Biochemist: The target is a cyanobacterial GPW/gp25 family protein: MTGRKNLVQAVLNRLHTRQGELAELGHPDYGSRLHELMGELNSDRTRRLAELYLRQCLAQESRIAEVVEVSFEPPQRDLGLQTTLAAQVILRPVDELATIVLNVTLAL

The starting binder is a nanobody: QVQLQESGGGLVQPGGSLRLSCAASGTILEGHIVGWYRQAPGKERELVASIYSENAFIYAESVEGRFTISRDNVKNTLYLQMNSLKPEDTAMYYCRDEDTDSWGQGTQVTVSS

Computed backbone of the complex, before any changes:
């Protein structure tokens, strides 16, 4: 129970930290590249990059055995800007009989 | 004083669906770590699903993809949607609020042909 809560928080912290932000503390690779997508449209290309960056970030966490699935909500169909990307990520931890489901929203 | 009241259990055939509800009084569930546990006869109580936050959920591997936990913050109610039910899902289901260390009384789910 406590271990799953710690893992969820560790994953969220890693996803919400810009890769490179902790370089001066000796952790240059910690974090995600999701921030590099700011300013892009919610296109097929942007979603493929978002999935790549999510998987790269989560691969850093040794307590995650598998990223089972990354899926995206379709972009809004209004005539305005496509300003958000909404993903669902399904994770399987090592040595646990549980899965973790995360909803990740990125402002583009 | 905190009270959690479960409802929605019952008898259902394999492959069926049920929706459990847990109405809370004496506390606000929004922002709390809340979840559903179950206990079959002769077994230990086990986690079924939990809301860690509005964007992070934990499911027992045996129910992932079939059960969905959600919270209605307006109604102050926790839900468990159970689809594709199997006989092994038969158990007493309990609502839990970890922030207040509170349990509901339980609601029985029986999956049998």
């Amino acid at each position: 129970m406590t271990g799953r809560k710690n893992l969820v928080q560790a994953v969220l912290n890693r996803l919400h930290t810009r890769q490179g932000e902790l370089a001066e503390l000796g952790h240059p690779d910690y974090g995600s590249r999701l921030h590099e997508l700011m300013g892009e449209l919610n296109s097929d290309r942007t979603r493929r990059l978002a999935e790549l960056y999510l998987r790269q970030c989560l691969a850093q966490e040794s307590r995650i055995a598998e990223v089972v699935e990354v899926s995206f909500e379709p972009p809004q169909r209004d005539l305005g800007l496509q300003t958000t990307l909404a993903a669902q990520v399904i994770l399987r931890p090592v040595d646990e009989l549980a899965t973790i489901v995360l909803n990740v929203t990125l402002a583009l | 004083q905190v009270q959690l009241q479960e409802s929605g259990g019952g008898l259902v055939q394999p492959g069926g669906s049920l929706r459990l509800s847990c109405a809370a009084s004496g506390t606000i569930l929004e922002g709390h770590i809340v979840g559903w546990y179950r206990q079959a006869p002769g077994k230990e109580r086990e986690l079924v699903a939990s809301i860690y936050s509005e964007n992070a959920f934990i499911y027992a591997e045996s129910v992932e993809g079939r059960f969905t936990i959600s919270r209605d913050n307006v109604k102050n109610t926790l839900y468990l949607q159970m689809n594709s039910l199997k006989p092994e899902d038969t158990a007493m289901y309990y609502c839990r609020d970890e922030d207040t260390d509170s349990w509901g009384q339980g609601t029985q789910v029986t999956v049998s042909s």

With each chain numbered sequentially, how does the nanobody sit?

Structural biologist: The structures and binding effects discussed here are all computed, not measured. The binder's CDR2 runs alongside a target strand: N55, F57 and Y59 form backbone hydrogen bonds with target N103, V101 and T99, and framework E61 continues the pairing at L97. Binder I33, Y52 and I58 rest against the target helix carrying R4, K5 and V8, while E98 in CDR3 forms a salt bridge with K5.

Biochemist: What does the mutation F57L do to the binder?

Structural biologist: It is predicted to impair binding. Leucine keeps the backbone bond to target V101 but loses the packing against it, and binder I58 loses contact with V8. The broad phenyl ring probably covers the valine better.

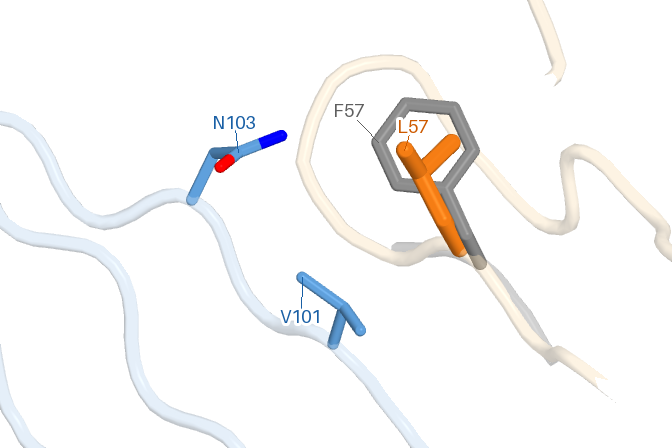
F57L near target V101 and N103, with the old side chain gray, the new one orange and target residues blue. Here and below, any dashes link polar atoms that lie close in one sampled model; a bond that most other predictions lack is treated as absent in the text.

Biochemist: And I33V, in CDR1?

Structural biologist: Predicted binding is about the same. Isoleucine leans on target K5, whereas the shorter valine only grazes it, so that contact seems to contribute little. I33 stays.

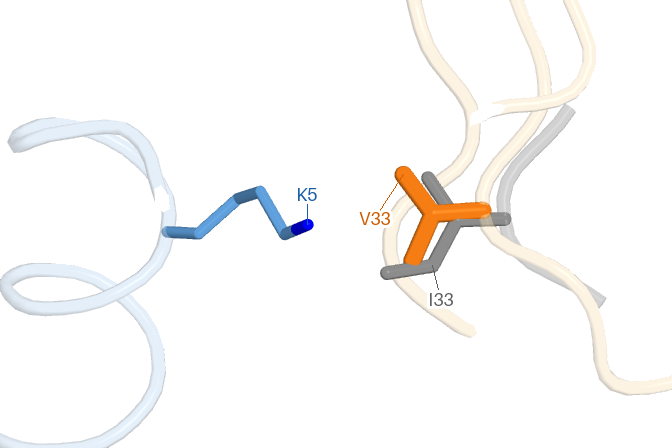
I33V with target K5.

Biochemist: What about F57E?

Structural biologist: The calculation disfavors it. Again the backbone bond survives and the packing on target V101 goes, and binder N55 also stops packing against N103. Glutamate, like leucine, apparently cannot replace the ring's nonpolar face.

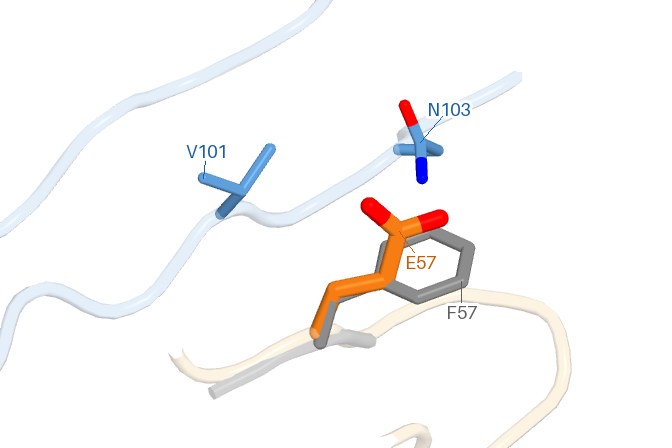
F57E with target V101 and N103.

Biochemist: How does Y52R, in CDR2, fare?

Structural biologist: The modelled interface deteriorates sharply. Arginine still lies against target K5 and V8 and reaches M1, but tyrosine's hydrogen bond to Q9 is gone. Positive charge near target R4 and K5 may add to the cost.

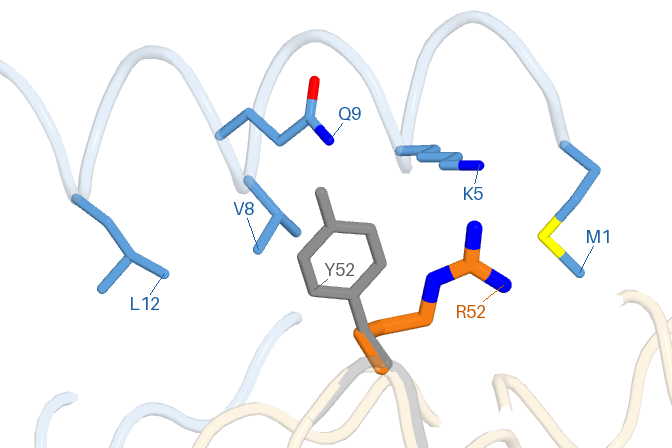
Y52R with target M1, K5, V8, Q9 and L12.

Biochemist: And E54Y, in the same loop?

Structural biologist: It is predicted to impair binding. Glutamate only brushes target N103, and tyrosine finds no lasting partner. Binder E98 also loses its salt bridge to K5, an indirect effect the local contacts don't explain.

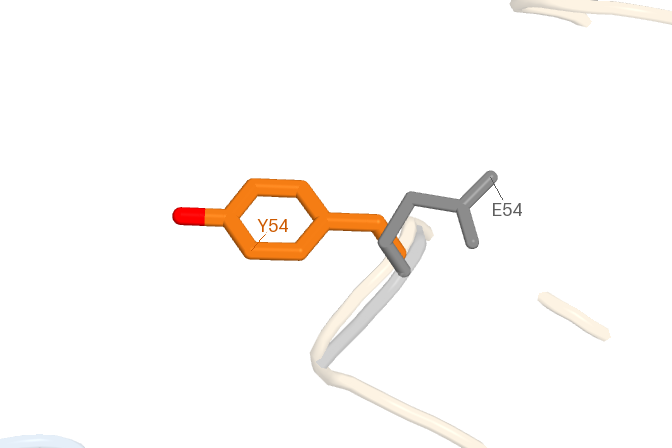
E54Y, with no target residue close enough to draw.

Biochemist: What happens with D101G, in CDR3?

Structural biologist: The calculation is essentially indifferent. Neither aspartate nor glycine makes steady contact with the target. The starting sequence remains the best design so far.

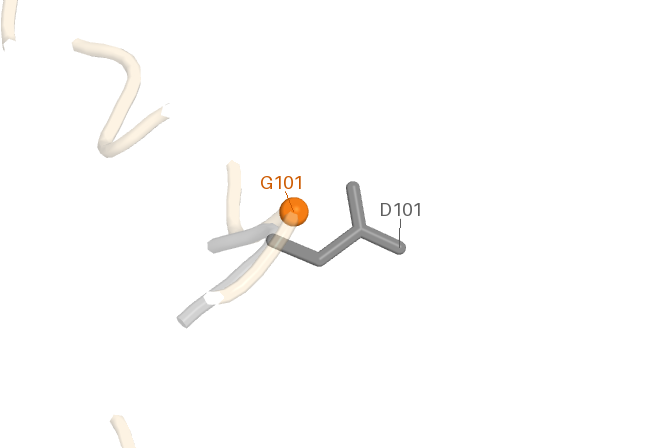
D101G, with no target residue close enough to draw.

Biochemist: How about Y59R, in CDR2?

Structural biologist: This is disfavored by the calculation. Arginine preserves the backbone bond to target T99 and the packing on V101, but binder E64 no longer rests on T99. The tyrosine may help organize this end of the pairing.

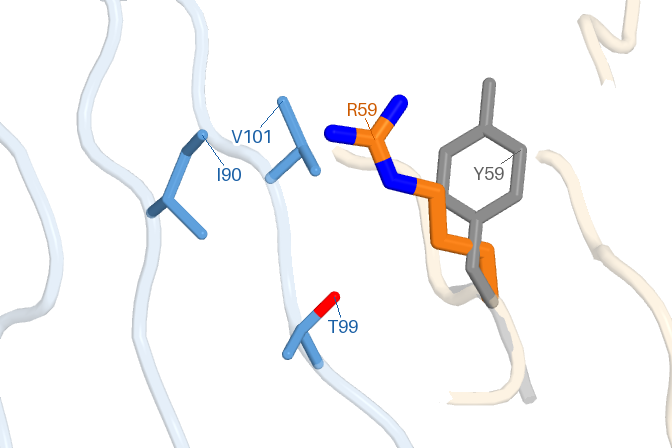
Y59R with target I90, T99 and V101.

Biochemist: And Y59H?

Structural biologist: It is predicted to impair binding severely. No reliable pose emerges, so the new contacts cannot be read. A smaller, more polar ring is apparently no substitute for tyrosine against target V101.

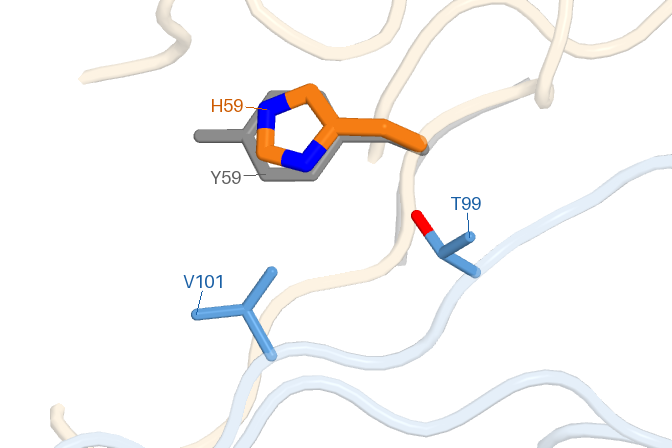
Y59H with target T99 and V101.

Biochemist: What does A56Y do?

Structural biologist: The modelled interface deteriorates greatly, and the binder's placement becomes uncertain. Alanine sits in CDR2, lightly touching target V8, L12, V101 and L102, between helix and strand. There is probably no room for a tyrosine.

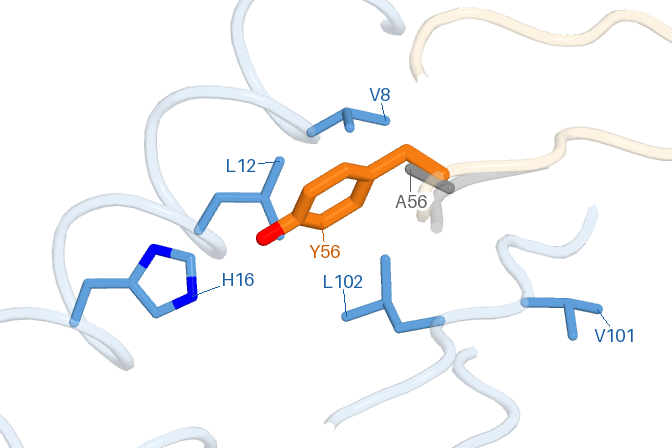
A56Y laid onto the earlier design's pose, with target V8, L12, H16, V101 and L102.

Biochemist: And E98Y, in CDR3?

Structural biologist: The calculation strongly disfavors it. The salt bridge to target K5 gives way to packing on M1. Losing an acid that complements this positively charged helix is a plausible cause.

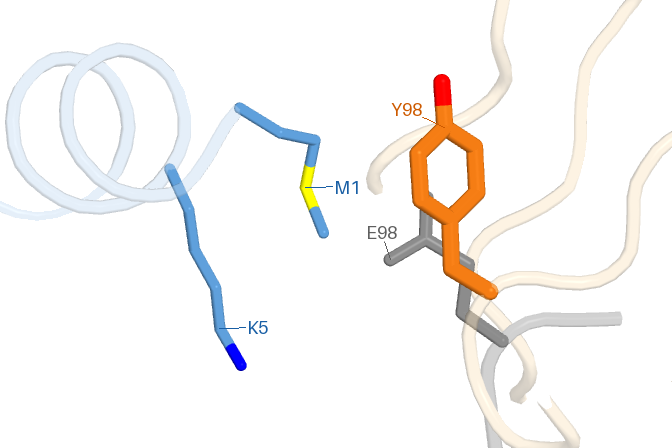
E98Y with target M1 and K5.

Biochemist: What about Y59I?

Structural biologist: It is predicted to impair binding. Isoleucine keeps the backbone pairing with target T99 and adds further hydrogen bonding there, but stops packing on V101. The branched side chain seems a poorer fit than the ring.

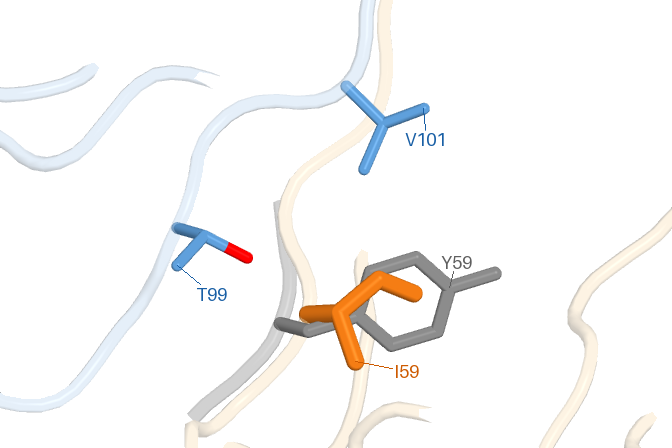
Y59I with target T99 and V101.

Biochemist: And Y59L?

Structural biologist: The modelled interface deteriorates markedly. Leucine bonds to target T99 much as isoleucine does and even packs on V101. Yet binder I58 loses V8, E64 loses T99, and E98 loses its salt bridge to K5. Touching V101 is evidently not enough, and tyrosine may also help set how the whole binder sits.

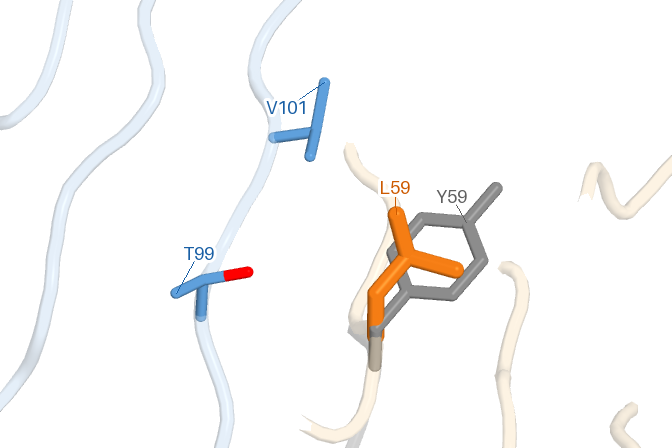
Y59L with target T99 and V101.

Biochemist: How does S53T, in CDR2, fare?

Structural biologist: It is predicted to improve binding. Serine has no steady target contact, while threonine just reaches L12 on the target helix. Its extra methyl may fill a small gap, or its branching may steady the loop. S53T is carried forward in the best design so far.

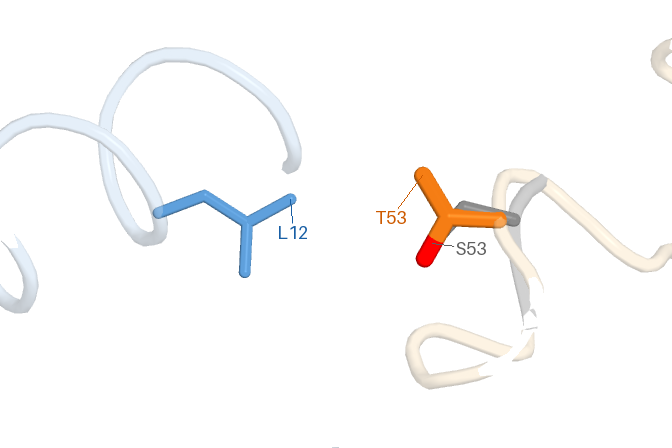
S53T with target L12.

Biochemist: With T53 in place, what does F57L do?

Structural biologist: It is strongly disfavored by the calculation. As before, the backbone bond remains, but the packing on target V101 and binder I58's contact with V8 disappear. The ring appears to matter in both backgrounds.

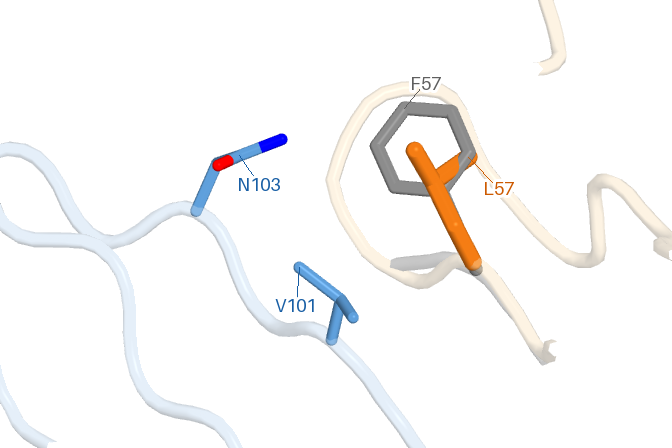
F57L with target V101 and N103.

Biochemist: And I58V, next door?

Structural biologist: The modelled interface improves. Valine keeps isoleucine's packing on target R4 and gives up V8, while binder Y52 now packs on R4 too. A shorter side chain that still suits a strand may let the helix settle more comfortably. The best design so far now carries S53T and I58V.

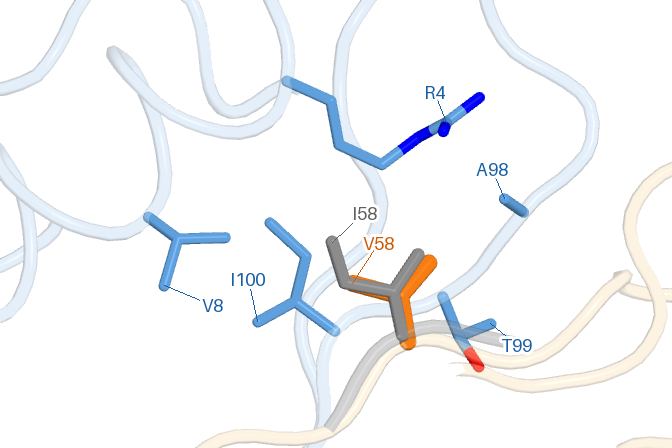
I58V with target R4, V8, A98, T99 and I100.

Biochemist: What about N55Y on that design?

Structural biologist: It is predicted to impair binding. Tyrosine retains asparagine's backbone bond and packing with target N103 and also reaches L12 and H16, but binder F57 stops packing on V101. The added bulk may disturb a more valuable contact than those it gains.

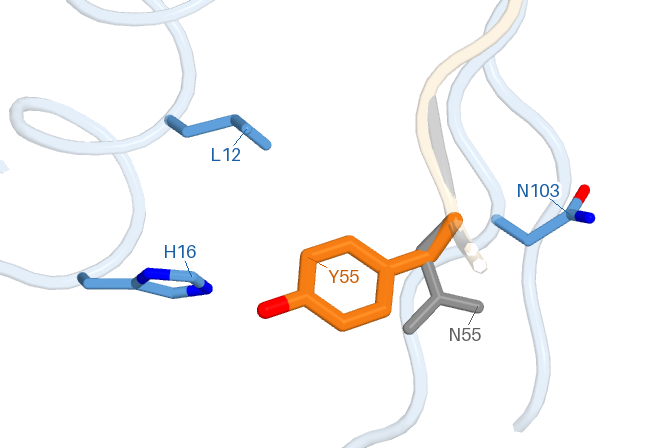
N55Y with target L12, H16 and N103.

Biochemist: And Y52E?

Structural biologist: The calculation disfavors it. Tyrosine here packs on target R4, K5 and V8, and glutamate keeps only the packing on V8. It forms a salt bridge with R4, and binder E98, unpaired in the best design so far, gains bridges to R4 and K5. These charge pairs apparently cannot make up for the ring's fit.

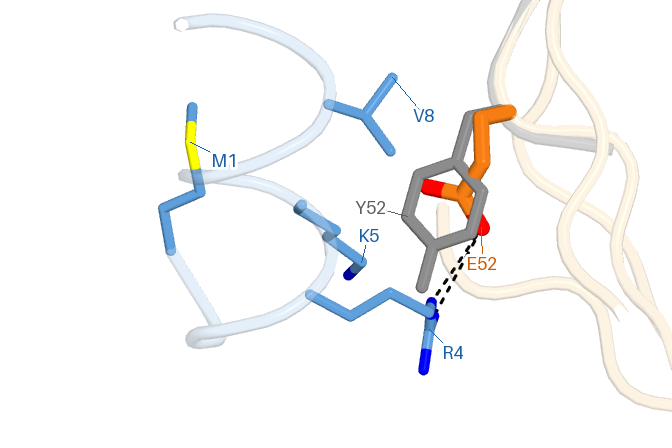
Y52E with target M1, R4, K5 and V8.

Biochemist: How does D101G do in this background?

Structural biologist: Predicted binding is again about unchanged. Neither residue engages the target steadily, and D101 stays.

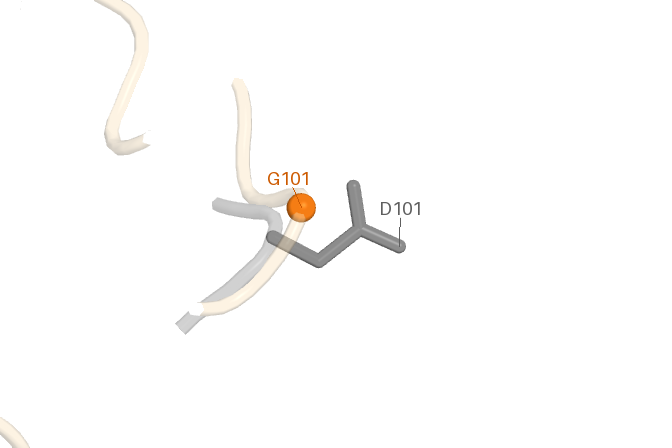
D101G, with no target residue near enough to show.

Biochemist: And Y52W?

Structural biologist: The modelled interface deteriorates sharply. Tryptophan keeps target R4 and K5 and picks up M1, but loses V8. With arginine and glutamate also disfavored, the site seems to suit tyrosine's particular size and shape.

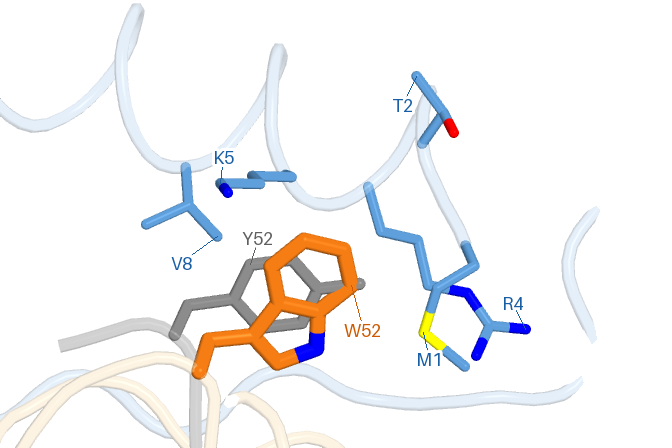
Y52W with target M1, T2, R4, K5 and V8.

Biochemist: Which design is best overall?

Structural biologist: The one combining S53T and I58V, which is predicted to bind far better than the start and has a confidently modelled interface: QVQLQESGGGLVQPGGSLRLSCAASGTILEGHIVGWYRQAPGKERELVASIYTENAFVYAESVEGRFTISRDNVKNTLYLQMNSLKPEDTAMYYCRDEDTDSWGQGTQVTVSS

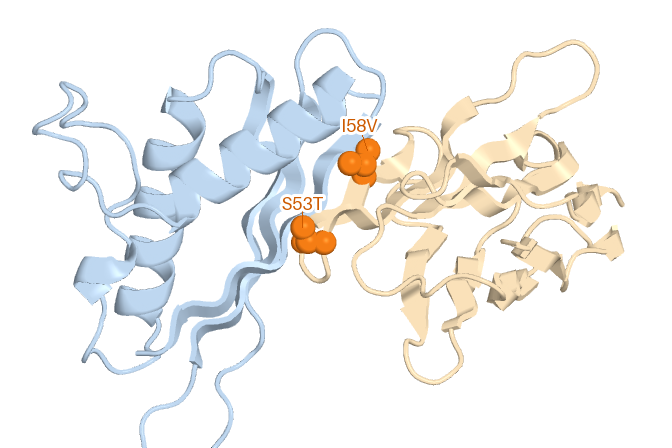
The final complex, with the target pale blue, the binder pale orange and the side chains that differ from the start as orange spheres.

Biochemist: So what does this target want from a binder?

Structural biologist: The predictions favor backbone pairing from binder positions 55, 57, 59 and 61 to target N103, V101, T99 and L97, with phenylalanine at 57 and tyrosine at 59 covering V101. In the final model, binder E61 also forms a salt bridge with target R92, and E64 rests on T99.

Against the target helix, they favor tyrosine at binder position 52, spanning R4, K5 and V8, and compact branched residues nearby: threonine at 53 and valine at 58. Glutamate is preferred to tyrosine at 54 and 98, although the E98 salt bridge is absent from the final model. Binder positions 33 and 101 tolerate the smaller residues tried.

The calculations argue against replacing the rings at 52, 57 and 59, crowding the small A56, or putting a bulky ring at 55, even where a mutation brings new contacts or salt bridges.